# Side-chain swaps in a minibinder against a DUF3601 domain-containing protein

A surface that sets aromatic rings beside acidic side chains poses a chemical problem: a binder has to cover the rings without stranding the charges away from water or a polar partner. This site, on a DUF3601 domain-containing protein from Bacteroidota, presented that mixture across its strands and loops.

Target sequence: MENYNHLNLVPGKKYKVIKEFTDFDRQLHPVGETWLFVGTNFLPYDDGLTLHVNKDGKNIAYRLRWLDSDQGYIIDNFKKLFVEPC

Starting 67-residue binder: NPPNVSPEEAEELARRFERLLREKGPESGRVRAHYEYLQRVLRGGPPSAGEALAVLRRALEEYERAQ

Structure prediction before any mutation:
Amino acid sequence: MENYNHLNLVPGKKYKVIKEFTDFDRQLHPVGETWLFVGTNFLPYDDGLTLHVNKDGKNIAYRLRWLDSDQGYIIDNFKKLFVEPC
Amino acid sequence: NPPNVSPEEAEELARRFERLLREKGPESGRVRAHYEYLQRVLRGGPPSAGEALAVLRRALEEYERAQ
Repeated sequence: MENYNHLNLVPGKKYKVIKEFTDFDRQLHPVGETWLFVGTNFLPYDDGLTLHVNKDGKNIAYRLRWLDSDQGYIIDNFKKLFVEPC
Repeated sequence: NPPNVSPEEAEELARRFERLLREKGPESGRVRAHYEYLQRVLRGGPPSAGEALAVLRRALEEYERAQ
């Protein structure tokens, strides 16, 4: 069985960004951004963690890399520091 | 087409990952993600299973050195 929840959020629950971050594609996620959490997928080849959300009825994927030089801090602290249920 | 990593080596990697997870505790999310992917490989992994195992072996060795 594969893990589709590396961020330990609640699938289908709405979250708000409370600390801004930039993803691997250089897209800014500002404080106040909201979406429904769908799940995650991990690939070891590039330490890639894809965050799947539903925003306004659209399925969207945000790319993160689980490396200190990239989004490792964001991934490791996501539930604690970057988002909150709303 | 022979793989770079034997099934026996894949099982040994799994045991080494399990040891690391016990030692690092609950804040080992990245290590756990690699271990979970290795379990997928063990259950009949993708067509590039040898390449996946090589990547996982390298990651494991880096984690072991960082202890």

All structures and outcomes were computed, and none was confirmed by experiment. Residues belong to the binder unless marked as the target's.

Initially, helix 2 laid R30, A33, H34 and Y37 against target F42, L43, P44, D47 and W66. Loop residue S48 and helix 3 met the patch formed by target P44 and Y45. Each mutant was compared with the parent sequence, meaning the best design up to that point.

## 1. L42->I

L42, in helix 2, had no stable contact with the target. Its swap to isoleucine was predicted to strengthen binding and was carried forward. I42 also stayed off the target, but R40 gained a hydrogen bond to target N41, and A52 left target Y45. The branched side chain may have adjusted how the helix sat.

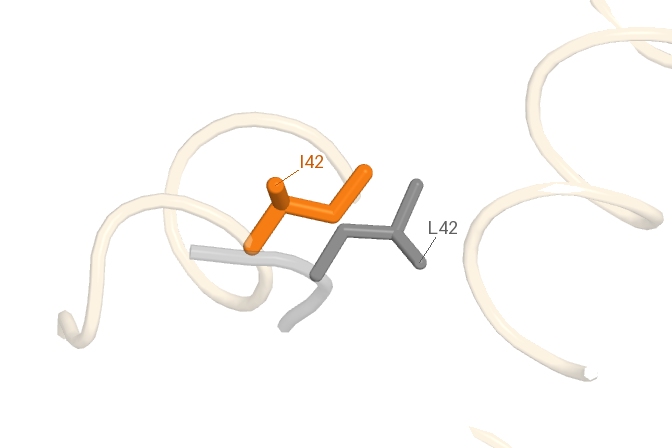
L42->I, with the old side chain gray and the new one orange; target residues, blue in other close-ups, are too distant to appear. Throughout, dashed lines are the polar contacts of just the one model drawn; the text follows the consensus of the predictions, so the two can differ.

## 2. G29->W

G29, in helix 2, only grazed target W66. The mutant came out far behind in the prediction and was dropped. W29 lay against target N8 and W66, but accommodating so large a ring probably cost more than those contacts returned.

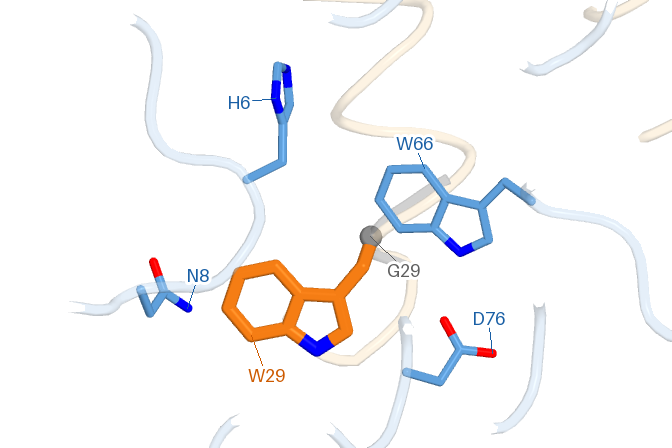
G29->W with target H6, N8, W66 and D76.

## 3. R43->K

R43, in helix 2, lacked a lasting partner on the target. Predicted binding was essentially unchanged, and the parent sequence stayed. K43 found no partner either, as suited an exchange of positive side chains outside the interface.

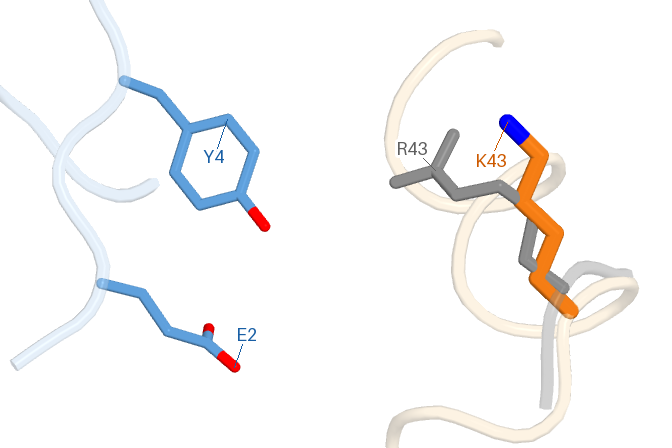
R43->K with target E2 and Y4.

## 4. E11->R, H34->F, Y37->F

E11, in helix 1, was off the interface. H34 touched target F42 and P44 and hydrogen-bonded to target D47, while Y37 rested on target L43 and P44. Together the swaps were predicted to weaken binding greatly, and none was kept. R11 remained unengaged, F34 held only the nonpolar contacts, and F37 lay on target P44 and Y45. A52 regained target Y45 as L56 lost target P44. No single swap could be blamed.

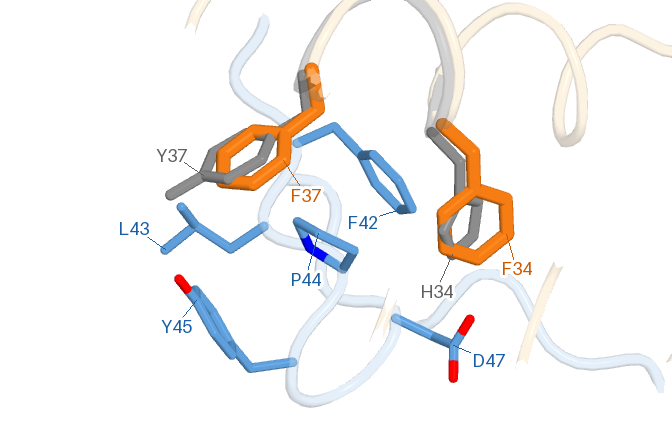
Y37->F and H34->F with target F42, L43, P44, Y45 and D47.

## 5. G29->V, A33->I, R40->W

Along helix 2, G29 brushed target W66, and A33 nestled against target F42 and W66. R40 lay on target Y4 and hydrogen-bonded to it and to target N41. This mutant fell far behind in the prediction and was discarded. It could not be placed reliably on the target, perhaps because added bulk kept the helix from approaching closely.

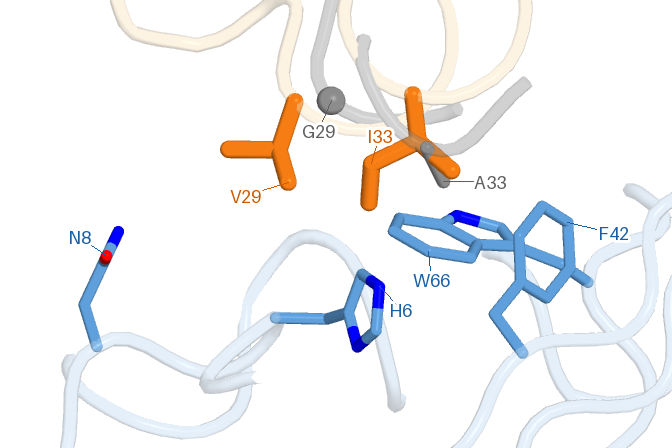
A33->I and G29->V with target H6, N8, F42 and W66.

## 6. R30->M

R30 formed a salt bridge with target D47, lay against target W66 and hydrogen-bonded to that residue's backbone. Methionine was predicted to weaken binding sharply, so arginine stayed. No dependable bound arrangement emerged. Methionine is long and flexible but cannot donate side-chain hydrogen bonds, suggesting that polar anchoring mattered here.

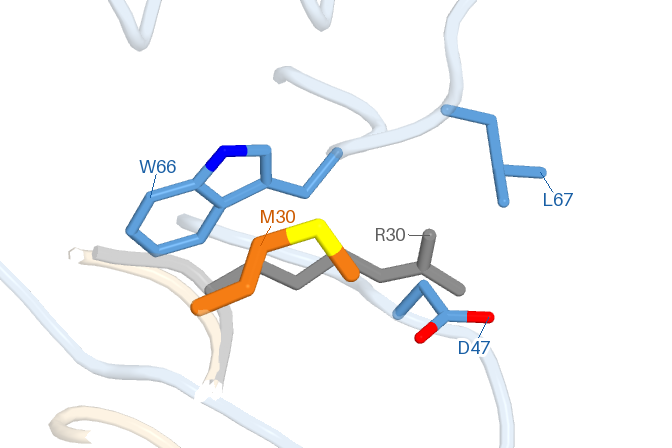
R30->M with target D47, W66 and L67.

## 7. A33->V

The methyl group of A33 sat against target F42 and W66. The prediction put valine far behind, and it was not retained. The binder's placement became uncertain. The space beside these rings was probably too tight for even a modestly larger, branched side chain.

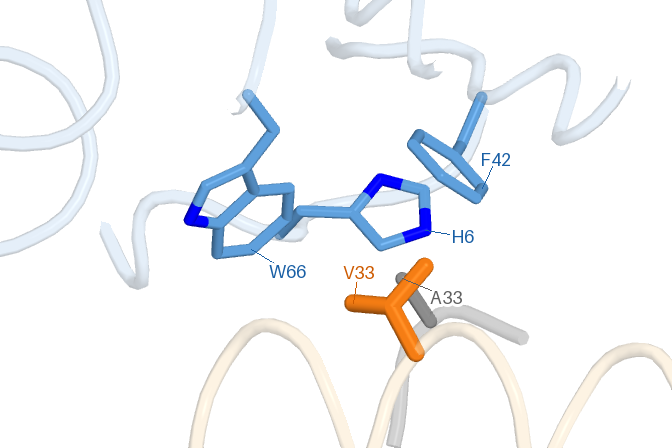
A33->V with target H6, F42 and W66.

## 8. R30->F, A33->Y, E36->I

In helix 2, R30 held target D47 and W66, A33 met target F42 and W66, and E36 hydrogen-bonded to target H6. A large loss in predicted binding followed, leaving the parent sequence in place. The modelled complex was too uncertain to assign contacts. Lost hydrogen bonds and crowding at position 33 were both plausible causes.

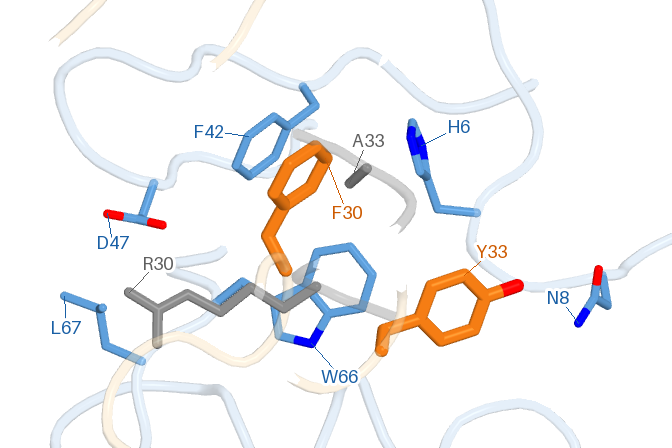
R30->F and A33->Y with target H6, F42, D47 and W66.

## 9. H34->F, V41->A, G45->L

H34 contacted target F42 and P44 and hydrogen-bonded to target D47. Neither V41 in helix 2 nor G45 in the following loop engaged the target steadily. The mutant came out far ahead in the prediction and became the parent sequence.

F34 kept target F42 and P44 without the hydrogen bond, while A41 and L45 stayed off the interface. The binder shifted, bringing L13 of helix 1 onto target P44 and Y45 and giving N1 a backbone hydrogen bond to target E2. Y37 lost target L43, R40 lost target N41, and V55 lost target P44. Phenylalanine suits such nonpolar neighbours, but it was also present in mutant 4, so the gain probably depended on the combination and its new seating.

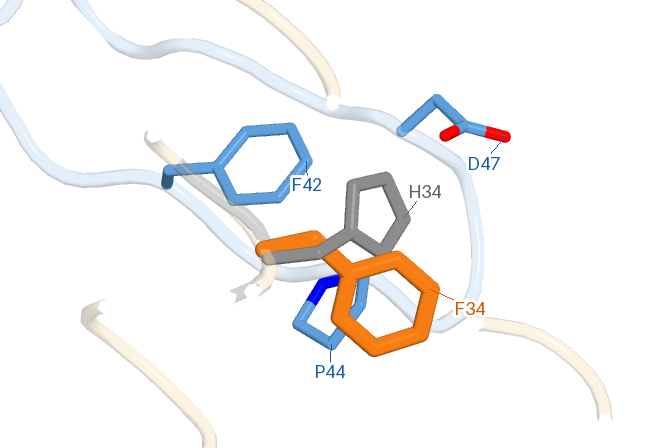
H34->F with target F42, P44 and D47.

## 10. Y37->L

Y37 now rested on target P44 alone. Leucine was predicted to weaken binding and was set aside. L37 still reached target P44, so the contacts did not explain the loss. A broad, flat ring may have covered the proline better.

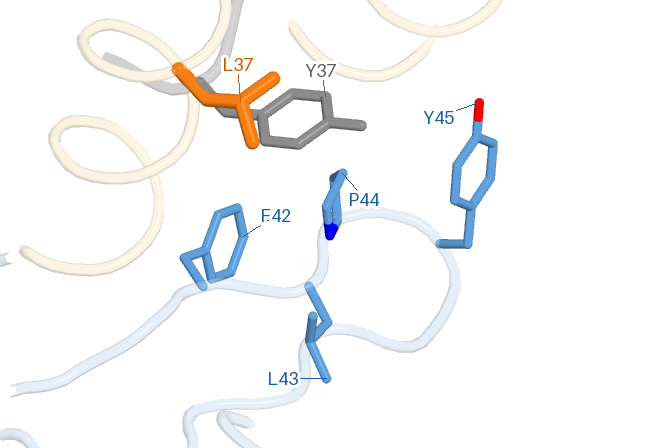
Y37->L with target F42, L43, P44 and Y45.

## 11. E9->Q

E9, in helix 1, skimmed target Y45. The mutant came out about level in the prediction and was not adopted. Q9 made the same marginal contact, suggesting that the charge mattered little.

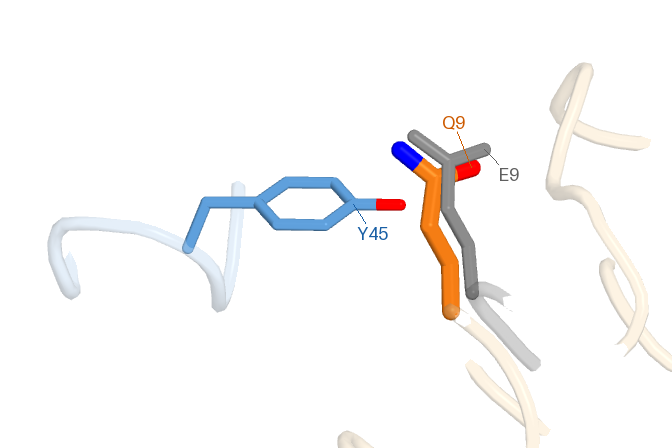
E9->Q with target Y45.

## 12. V5->M, R30->H, R40->L

Loop residue V5 grazed target Y45, R30 held target D47 and W66, and R40 lay on and hydrogen-bonded to target Y4. Predicted binding hardly moved, and the parent sequence stood.

M5 remained peripheral, and L40 met target E2. H30 touched target F42, D47 and W66, hydrogen-bonding to the aspartate and to the tryptophan's backbone. R16 gained a salt bridge to target D47, Y37 gained contact with target L43 and a hydrogen bond to target Y45, and N1 lost target E2. Histidine apparently preserved the polar anchoring that methionine lacked, although the other changes may have compensated.

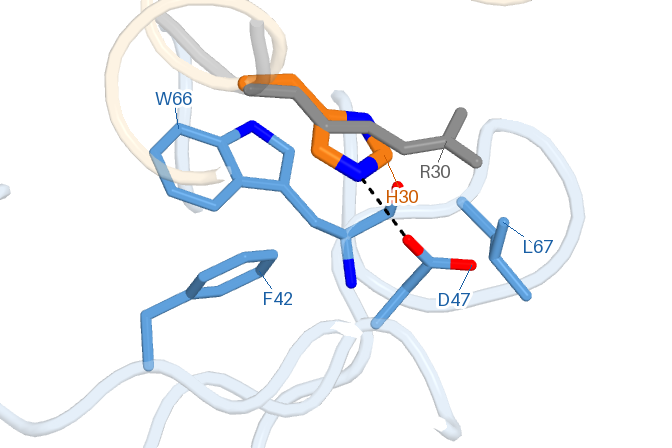
R30->H with target F42, D47, W66 and L67.

## 13. L13->F, K24->H, A33->W

In helix 1, L13 covered target P44 and Y45, and K24 formed a salt bridge with target D68. A33 abutted target H6, F42 and W66. These swaps were predicted to weaken binding severely and were dropped. No trustworthy placement was found. Given the valine result, crowding by W33 was a likely contributor, though it was not tested alone.

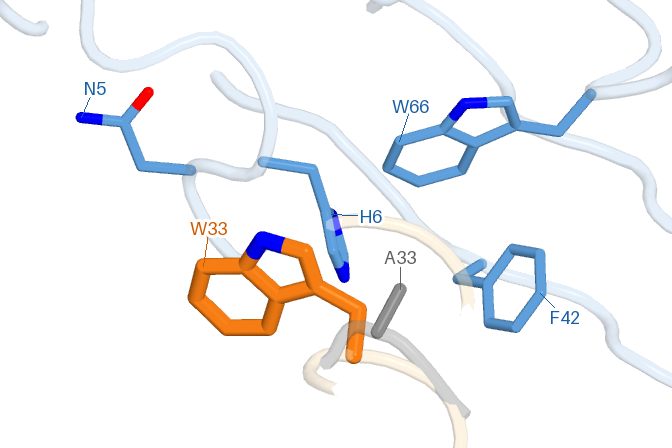
A33->W with target N5, H6, F42 and W66.

## 14. E9->Q, K24->N, A33->P

E9 brushed target Y45, K24 paired with target D68, and A33 met target H6, F42 and W66. In the prediction this mutant trailed far behind, and it was not kept. Q9 and P33 retained their predecessors' contacts, but N24 lost the salt bridge. R30 added packing against target D47, while N1 released target E2. Since E9->Q alone had been neutral, helix strain from proline or the missing charge pair seemed more likely responsible.

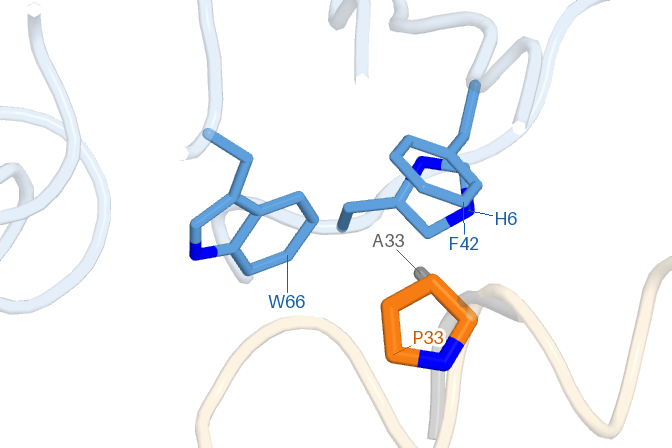
A33->P with target H6, F42 and W66.

## 15. E36->D

E36 now made only glancing contact with target H6. The swap left predicted binding about the same, and glutamate stayed. The shorter D36 had no persistent target contact, implying that the original one contributed little.

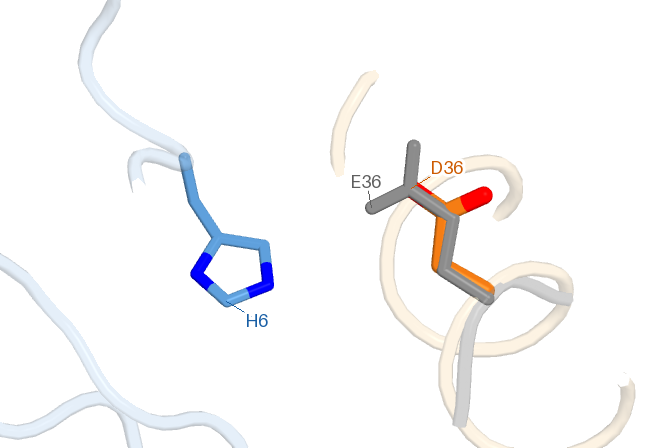
E36->D with target H6.

## 16. F34->Y

F34 lay against target F42 and P44. Adding a hydroxyl was predicted to weaken binding greatly, so phenylalanine remained. Y34 kept both contacts and hydrogen-bonded to target D47, but the binder moved. V55 reached target Y45, while L13 lost target P44 and Y45, and N1 lost target E2. Satisfying the hydroxyl may have drawn the binder out of a better seating.

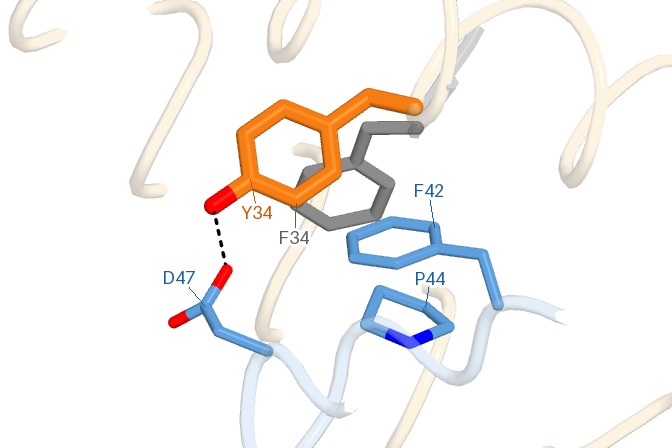
F34->Y with target F42, P44 and D47.

## Final design and target preferences

The best design was mutant 9, carrying H34->F, V41->A, L42->I and G45->L. It came out far ahead of the start in the prediction, with a confidently modelled interface.

Final sequence: NPPNVSPEEAEELARRFERLLREKGPESGRVRAFYEYLQRAIRGLPPSAGEALAVLRRALEEYERAQ

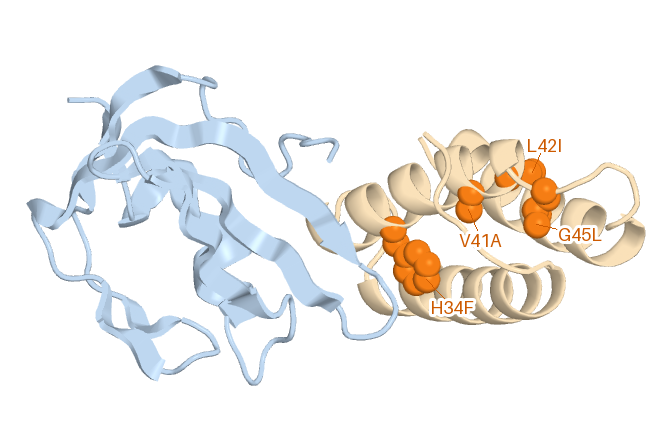
The final complex, with the target pale blue, the binder pale orange and side chains that differ from the start as orange spheres.

The predictions favored an interface centred on helix 2. Position 30 called for a hydrogen-bond donor to target D47 and the backbone of target W66: arginine, or histidine in one combination. Alanine fitted at 33, against target H6, F42 and W66. Phenylalanine at 34, accompanied by A41 and L45, covered target F42 and P44, and tyrosine was preferred to leucine at 37.

Around this core, L13 covered target P44 and Y45, R16 hydrogen-bonded to their backbones, K24 paired with target D68, and N1 and R40 reached target E2 and Y4, respectively. None of these supporting residues was tested alone. Conservative swaps at 9, 36 and 43 made little difference. The predictions disfavored bulk at 29, larger side chains or proline at 33, nonpolar replacements at 30, and a hydroxyl on the ring at 34, even when it added a hydrogen bond.